Changes to a minibinder against YtxJ

The target is the bacillithiol system redox-active protein YtxJ from Bacteroidota, possibly a single domain of it.

Target sequence: MVFDLFKRSASAQDELPEGWKHLSSLDELDAAWQRSEHLPVAFFKHSTRCGISRMVLREFIQQWQQDAPEVELFYLDLLQHRAISQAIAQRSGVVHESPQVVLVQAGQVLHHASHHSISVAELRKALGNA

Starting binder, 64 residues: QSEEERARRFVNDLEENANDEEFEDLFESPREKESLVSKMTRHFIENGDYDLLRKFVRIIFRHQ

Modelled complex:
Amino acid sequence: MVFDLFKRSASAQDELPEGWKHLSSLDELDAAWQRSEHLPVAFFKHSTRCGISRMVLREFIQQWQQDAPEVELFYLDLLQHRAISQAIAQRSGVVHESPQVVLVQAGQVLHHASHHSISVAELRKALGNA
Amino acid sequence: QSEEERARRFVNDLEENANDEEFEDLFESPREKESLVSKMTRHFIENGDYDLLRKFVRIIFRHQ
């Protein structure tokens, strides 16, 4: 119980898995898209004030920590970076939803999911089928 | 995990984590609420999961 209290604070965003990157500029988005030519990249769109987005992110982090896929994950704070969110939707052709994950390999969308459909297992499945 | 299993888990997690003080902040916007409610309702009806549908509706519309 005490250990759970440390994890239940608003620190879900403060305790992102090791290796996750914060996406905070259009230049970083361009670089991430180019990087997908070499290693799959995923964009996780999160609304920090949205209870469903927090629930889904917490579960996704737990799944990631159990069995992390070989994917470079870029975390996007939707409230601070609406322009980047719009650019992802424009480049990917995936209509924006929140929360949402978009998986890109070699400049192509392999998988996207929103809300309850977001899962690490589905990311791994999409990578295995590619 | 099938889509059905994930939908069930989502409703249970929503029930566990929803409370009166945070309920209005569950969604990013009214549009997101409408979209999710429509998708989940259709999913439950198509699969005959009326117990989950009833539970979901109770959680979402608790303060009507």

The site on the target combines a helical stretch, presenting Gly51, hydrophobic Ile52 and Met55, and acidic Glu59, with polar loops bearing Glu97, Ser98, His115 and His116. The binder's first helix lies against the helical stretch, its following loop reaches target Gly51 and Ser98, and its second helix meets the polar loops. All structures and binding outcomes here are computed, not measured. Each mutant is made from the best binder so far, called the parent sequence.

The mutant with leucine 14 to tyrosine, leucine 26 to tryptophan and glutamate 28 to tryptophan is set against the starting binder, and its predicted binding is inferior. Originally, Leu14 touches target Met55, Leu26 lies against target Gly51 and Ile52, and Glu28 hydrogen-bonds to target Ser98. Three large rings may crowd these places, but the mutant cannot be positioned reliably.

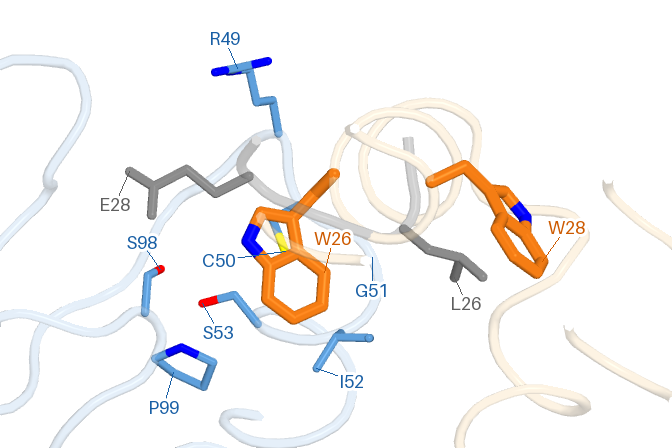
Leucine 26 and glutamate 28 to tryptophan are overlaid on the earlier pose near target Gly51, Ile52 and Ser98, with old side chains gray, new ones orange and target residues blue. Dashes in these pictures mark polar contacts in a single prediction; the text follows the consensus of the predictions, so the two can differ.

Once arginine 6 to asparagine, glutamate 28 to valine and leucine 36 to glutamine are in the sequence, predicted affinity is lower. The original residues meet target Ser119, Ser98 and His115, respectively. Valine cannot make a side-chain hydrogen bond, which may contribute, although the mutant's placement is uncertain.

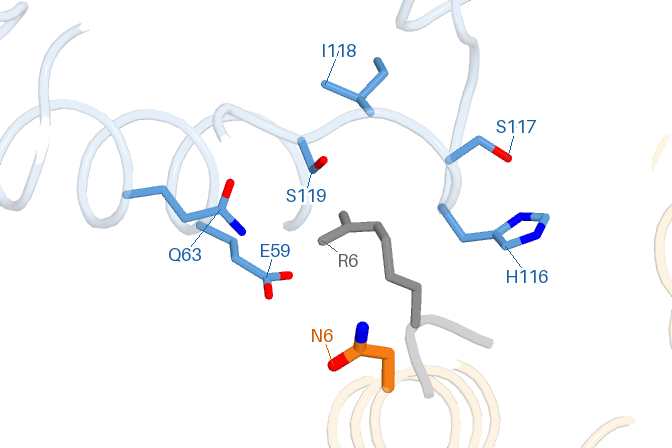
Arginine 6 to asparagine is overlaid on the earlier pose near target Ser117 and Ser119.

Carrying leucine 14 to tryptophan and leucine 36 to tyrosine, the binder is expected to be weaker than the parent sequence. These leucines rest against target Met55 and His115, where aromatic replacements may be too bulky. No dependable model of the complex confirms this.

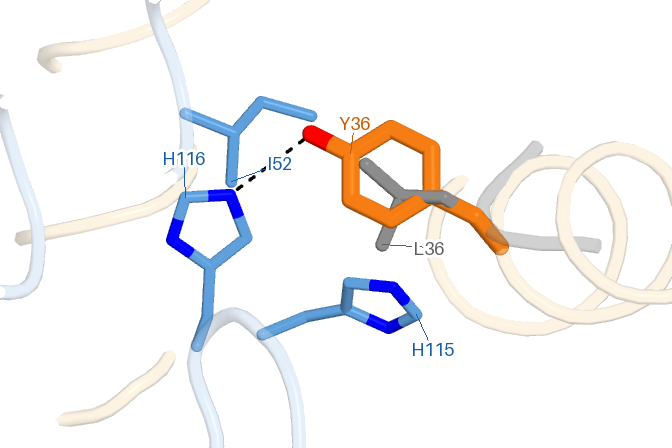
Leucine 36 to tyrosine is shown with target Ile52, His115 and His116.

With glutamate 22 to aspartate and glutamate 28 to valine, the binder is predicted to underperform the parent sequence. Its bound arrangement is unresolved. Since Glu22 has no steady partner, losing the hydrogen bond from Glu28 to target Ser98 is the likelier cause.

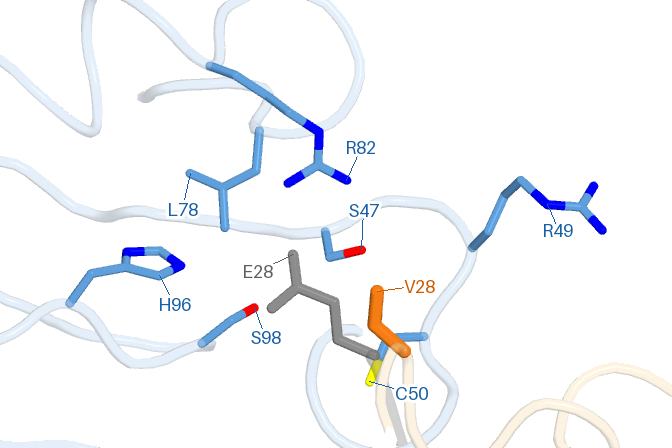
Glutamate 28 to valine is shown with target Ser47, Arg49 and Ser98.

Should aspartate 13 to leucine, asparagine 19 to lysine and glutamate 28 to aspartate be adopted, the target is expected to be held more tightly. Leu13 removes a negative charge beside target Glu59 and fits against that residue and Met55. The shorter Asp28 keeps the bond to target Ser98, adding a hydrogen bond to target Ser47 and a salt bridge to target Arg49. Either could explain the gain, while Lys19 makes no lasting contact. All three changes enter the parent sequence.

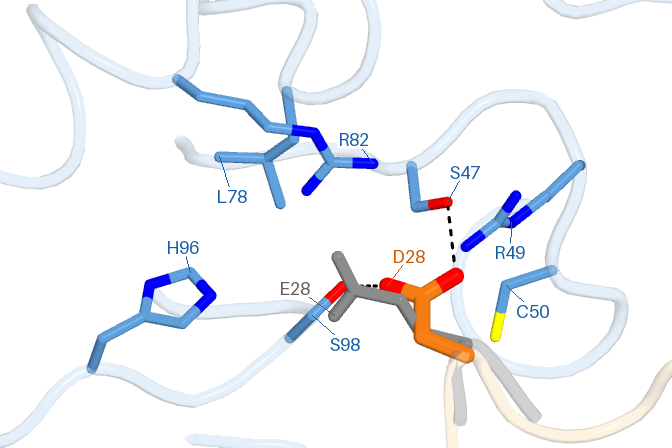
Glutamate 28 to aspartate is shown with target Ser47, Arg49 and Ser98.

Set against this new parent sequence, the mutant with arginine 9 to aspartate and asparagine 17 to histidine has far inferior predicted binding. His17 still touches target Met55 and adds Gly51, but Asp9 loses the salt bridge to target Glu59. The charge reversal is the more plausible cost.

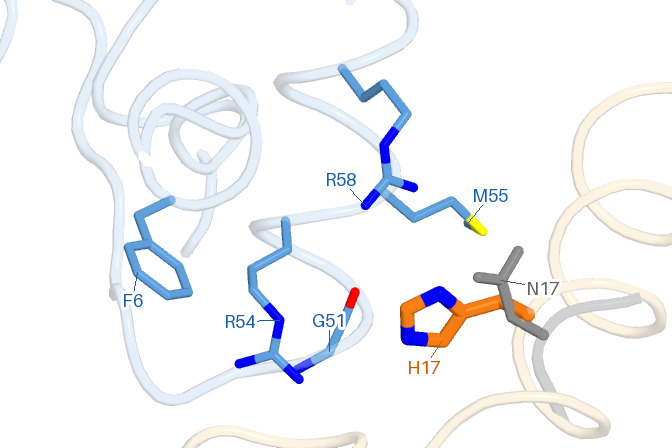
Asparagine 17 to histidine is shown with target Gly51, Met55 and Arg58.

Once leucine 13 to lysine and leucine 36 to phenylalanine are in place, computed affinity is much lower. Lysine puts a charge where Leu13 covers target Met55, and phenylalanine adds bulk beside target His115. With no trustworthy placement, the two effects cannot be separated.

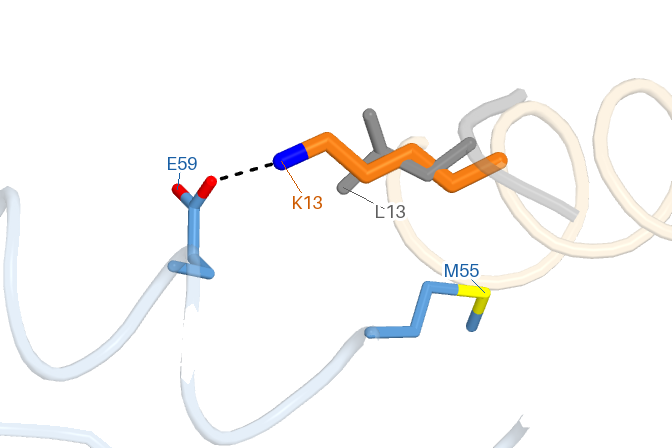
Leucine 13 to lysine is shown with target Met55 and Glu59.

Carrying leucine 13 to lysine, lysine 19 to methionine and glutamate 22 to aspartate, the binder is predicted to be weaker. Lys13 still touches target Met55 but loses contact with Glu59, forming no salt bridge despite the opposite charges. Met19 stays unengaged, and a new backbone hydrogen bond between Asp22 and target Arg54 apparently does not compensate.

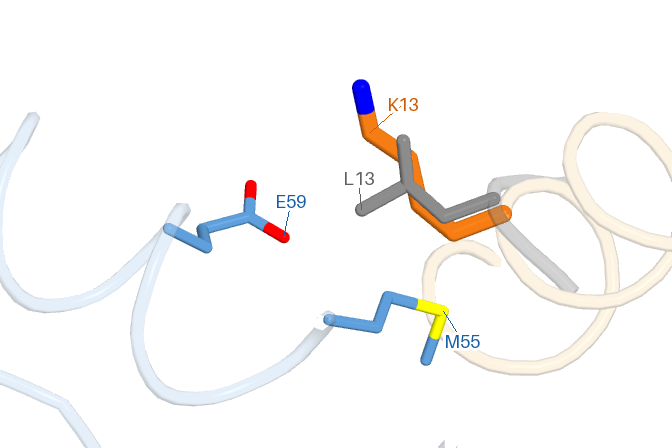
Leucine 13 to lysine appears beside target Met55 and Glu59.

With alanine 7 to tyrosine, asparagine 17 to aspartate and phenylalanine 23 to tyrosine, the binder is predicted to fall far short of the parent sequence. There, Ala7 grazes target His116, Asn17 meets target Met55 and Phe23 meets target Gly51. Extra bulk or a charge against methionine could be responsible, but the mutant's orientation is unreliable.

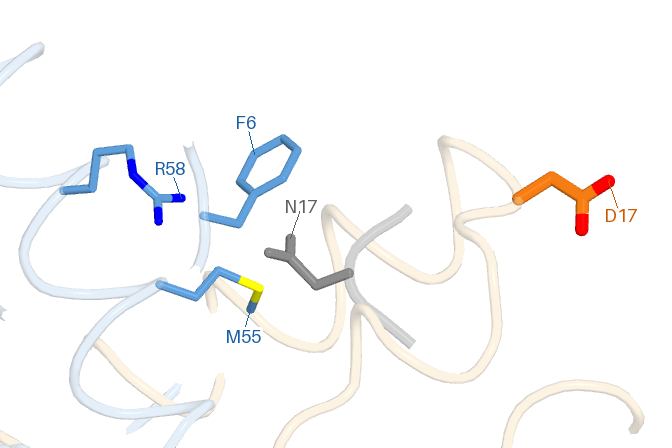
Asparagine 17 to aspartate is overlaid on the earlier pose near target Met55 and Arg58.

Should aspartate 25 to leucine, glutamate 32 to aspartate and leucine 52 to threonine be adopted, the modelled hold on the target is tighter. Leu25 trades a backbone hydrogen bond with target Gly51 for hydrophobic contact with target Ile52, which binder Leu26 releases. Asp32 keeps its predecessor's contacts, binder Thr52 has no steady partner, and Asp28 moves its salt bridge from target Arg49 to Arg82. These exchanges point to no single cause. All three changes are kept.

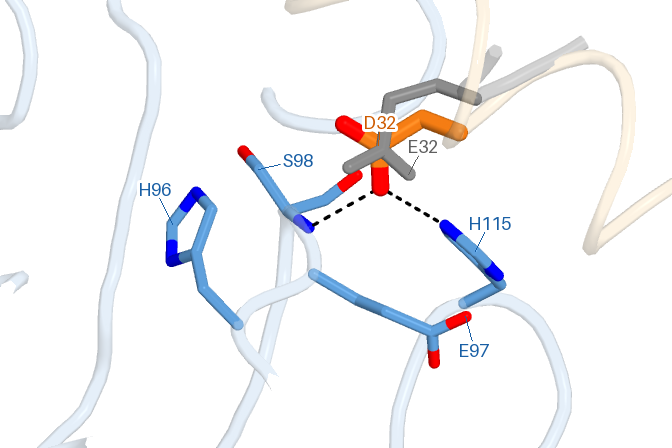
Glutamate 32 to aspartate is shown with target Glu97, Ser98 and His115.

The mutant with leucine 14 to valine and leucine 25 to phenylalanine is compared with the parent sequence, and its computed binding is inferior. Both positions lose contact with target Ile52, though Val14 still reaches target Met55. The binder's loop regains backbone hydrogen bonds and Leu26 returns to target Ile52, seemingly without making up the loss.

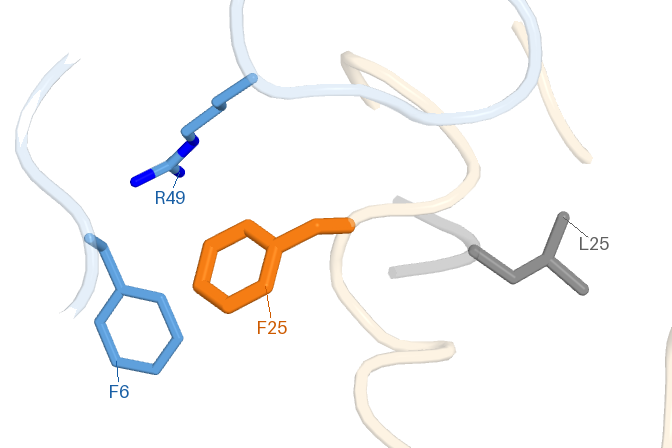
Leucine 25 to phenylalanine is shown near target Phe6 and Arg49, with the old binder overlaid on the new pose.

Once arginine 6 to lysine and methionine 40 to glutamine are introduced, predicted affinity drops sharply. In the parent sequence, Arg6 forms a salt bridge with target Glu122 and Met40 lies against target His116. Lysine's shorter reach or glutamine's polarity may matter, but the new contacts cannot be determined.

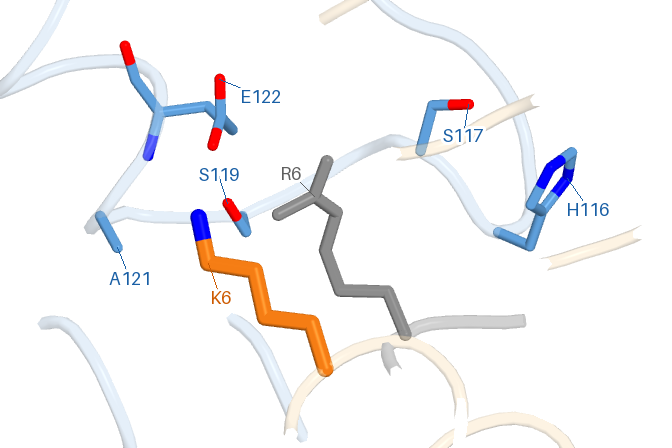
Arginine 6 to lysine is overlaid on the earlier pose near target Ser119 and Glu122.

Carrying arginine 6 to histidine, phenylalanine 27 to leucine and aspartate 28 to asparagine, the binder is expected to be much weaker. His6 loses the salt bridge to target Glu122, and Asn28 loses the one to target Arg82 while still bonding to target Ser47. Leu27 retains target Ile52 and adds His115, so the missing charge pairs are the likelier explanation.

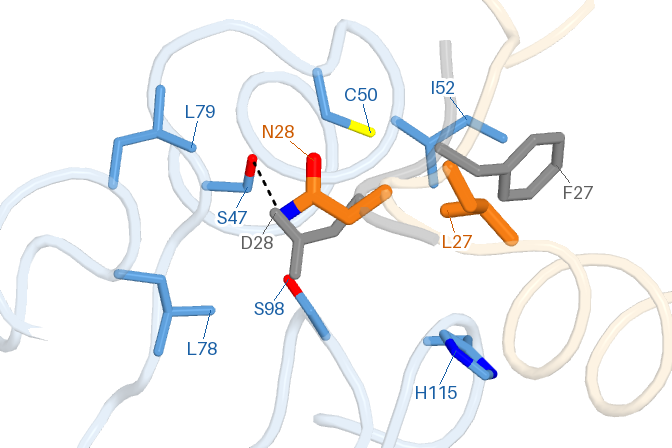
Aspartate 28 to asparagine and phenylalanine 27 to leucine are shown with target Ser47, Ile52, Ser98 and His115.

With leucine 14 to lysine, glutamate 22 to lysine and phenylalanine 27 to methionine, the binder is predicted to underperform by a wide margin. Leu14 and Phe27 both contact target Ile52 in the parent sequence. Burying lysine there would probably be costly, though no convincing complex emerges.

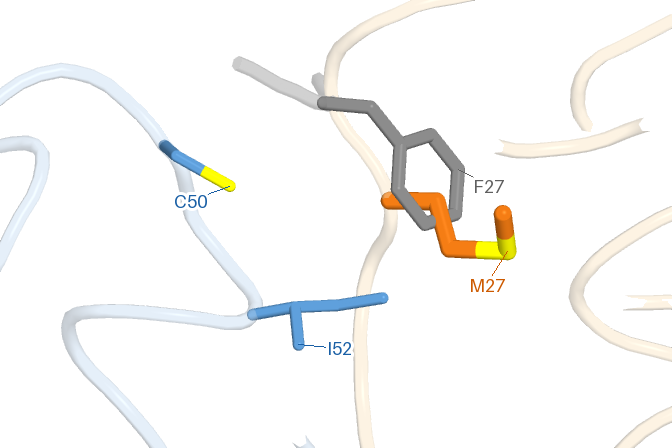
Phenylalanine 27 to methionine is overlaid on the earlier pose near target Cys50 and Ile52.

Should arginine 9 to histidine, leucine 14 to arginine and aspartate 28 to tryptophan be adopted, the target is predicted to be held far more weakly. The changes remove the salt-bridge partners of target Glu59 and Arg82 and put a charge by target Ile52 and Met55. Any could hurt, and the binding geometry is uncertain.

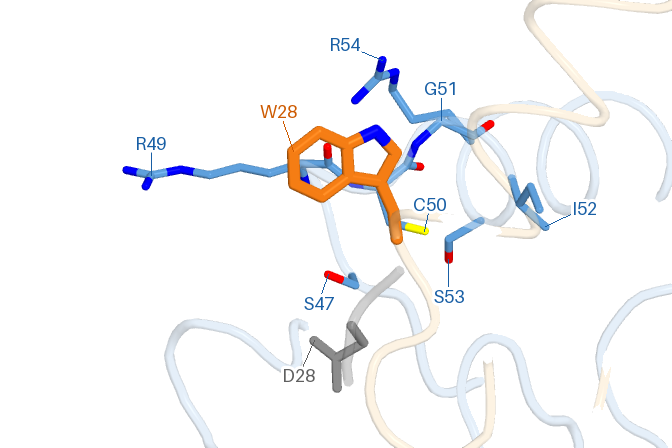
Aspartate 28 to tryptophan is overlaid on the earlier pose near target Ser47, Arg49 and Cys50.

Set against the parent sequence, the mutant with arginine 6 to histidine, arginine 9 to lysine and leucine 13 to tryptophan has far inferior modelled binding. The salt bridges to target Glu122 and Glu59 both disappear, even though lysine remains positive. Trp13 contacts target Ile52 and Met55, but the binder shifts and its Leu14 and Asn17 leave that methionine, perhaps displaced by the large ring.

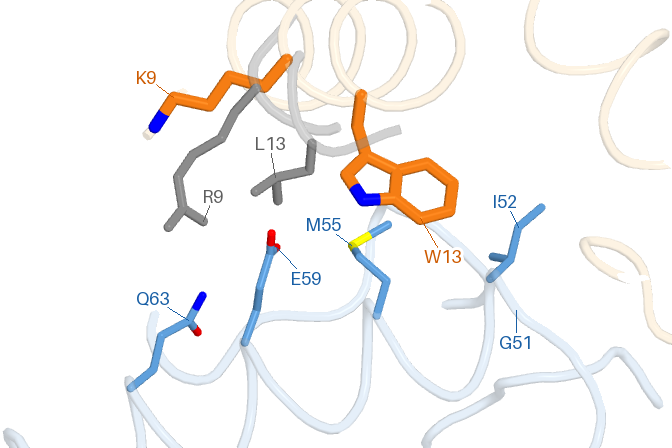
Leucine 13 to tryptophan and arginine 9 to lysine are shown with target Ile52, Met55 and Glu59.

Once asparagine 17 to leucine, aspartate 20 to arginine and histidine 43 to isoleucine are in the sequence, predicted affinity is higher. Leu17 covers target Gly51 as well as Met55, and Ile43 gains contact with target His116. Arg20 has no steady partner, but neighbouring Glu21 now forms a salt bridge with target Arg54. Broader hydrophobic coverage plausibly helps, and this mutant becomes the parent sequence.

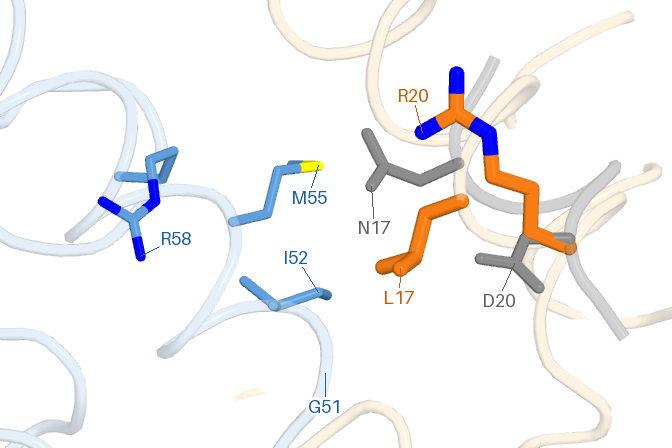
Asparagine 17 to leucine and aspartate 20 to arginine are shown with target Gly51, Met55 and Arg58.

Carrying lysine 39 to aspartate and isoleucine 60 to alanine, the binder is expected to be stronger. Position 39 gives up its salt bridge to target Glu97 but stays against target His116, while binder Arg31 comes to rest on that glutamate. Ala60 has no lasting contact, and Leu26 and Ile43 lose some packing. The contacts do not clearly explain the gain. Both changes are carried forward.

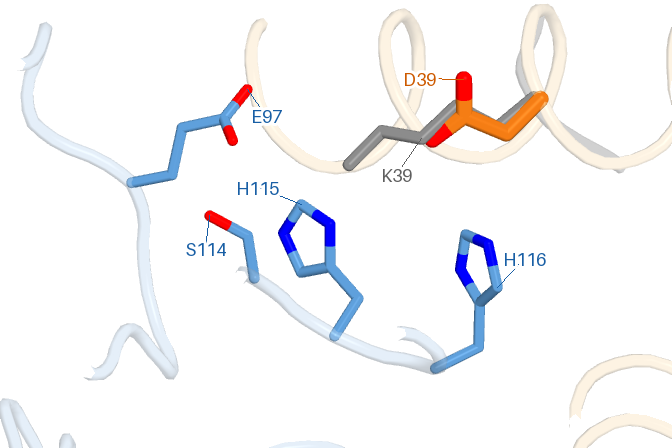
Lysine 39 to aspartate is shown with target Glu97, His115 and His116.

With arginine 8 to glutamine and phenylalanine 23 to alanine, the binder is predicted to perform about like the parent sequence. Neither position steadily engages the target before or after. Adjustments elsewhere, including a salt bridge from binder Glu24 to target Arg54, bring no evident benefit, so the parent sequence stands.

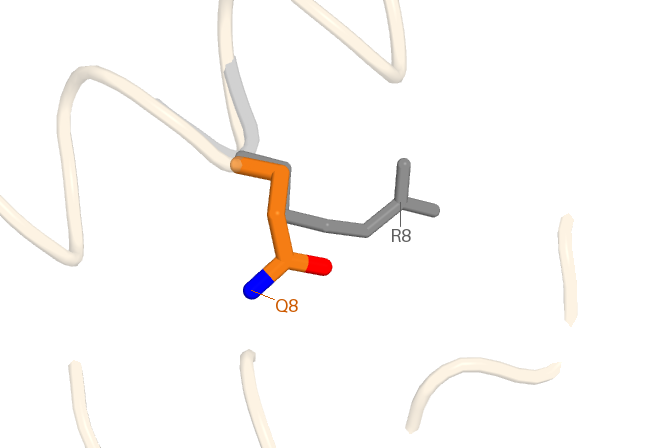
Arginine 8 to glutamine is shown, with no target residue near enough to draw.

The best design overall, predicted to bind far better than the start, is: QSEEERARRFVNLLEELAKREEFELLFDSPRDKESLVSDMTRIFIENGDYDTLRKFVRIAFRHQ

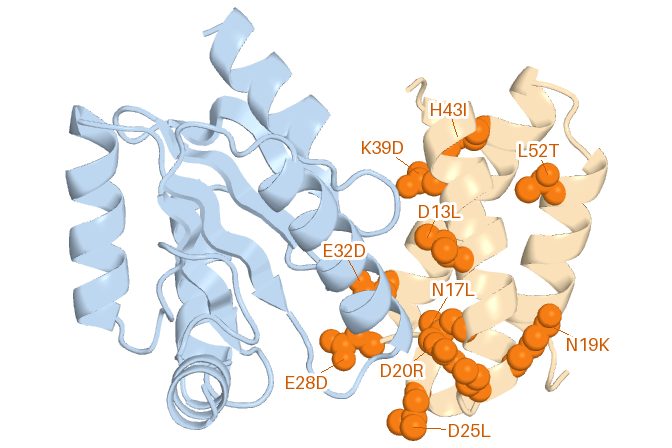
The final complex has the target in pale blue and the binder in pale orange, with side chains that differ from the start as orange spheres.

The predictions favor a hydrophobic cover over target Gly51, Ile52 and Met55, supplied by binder Phe10, Phe27 and leucines at 13, 14 and 17. Beside it, they favor arginines at binder positions 6 and 9, paired with target Glu122 and Glu59. In the binder's loop, the backbones of Leu25 and Leu26 hydrogen-bond to target Gly51 and Ile52, while the short, acidic Asp28 suits target Ser47, Ser98 and a nearby arginine. On the second helix, polar Arg31, Asp32 and Ser35 engage the region of target Glu97 and Ser98, and Leu36, Asp39 and Met40 rest against target His115 and His116.

The predictions disfavor charges or large rings at binder positions 13 and 14, replacing Arg6 or Arg9 even with lysine, removing the acid at 28, and aromatic or polar substitutes for Leu36. Every mutant combines several changes, so each of these single-position preferences remains an inference.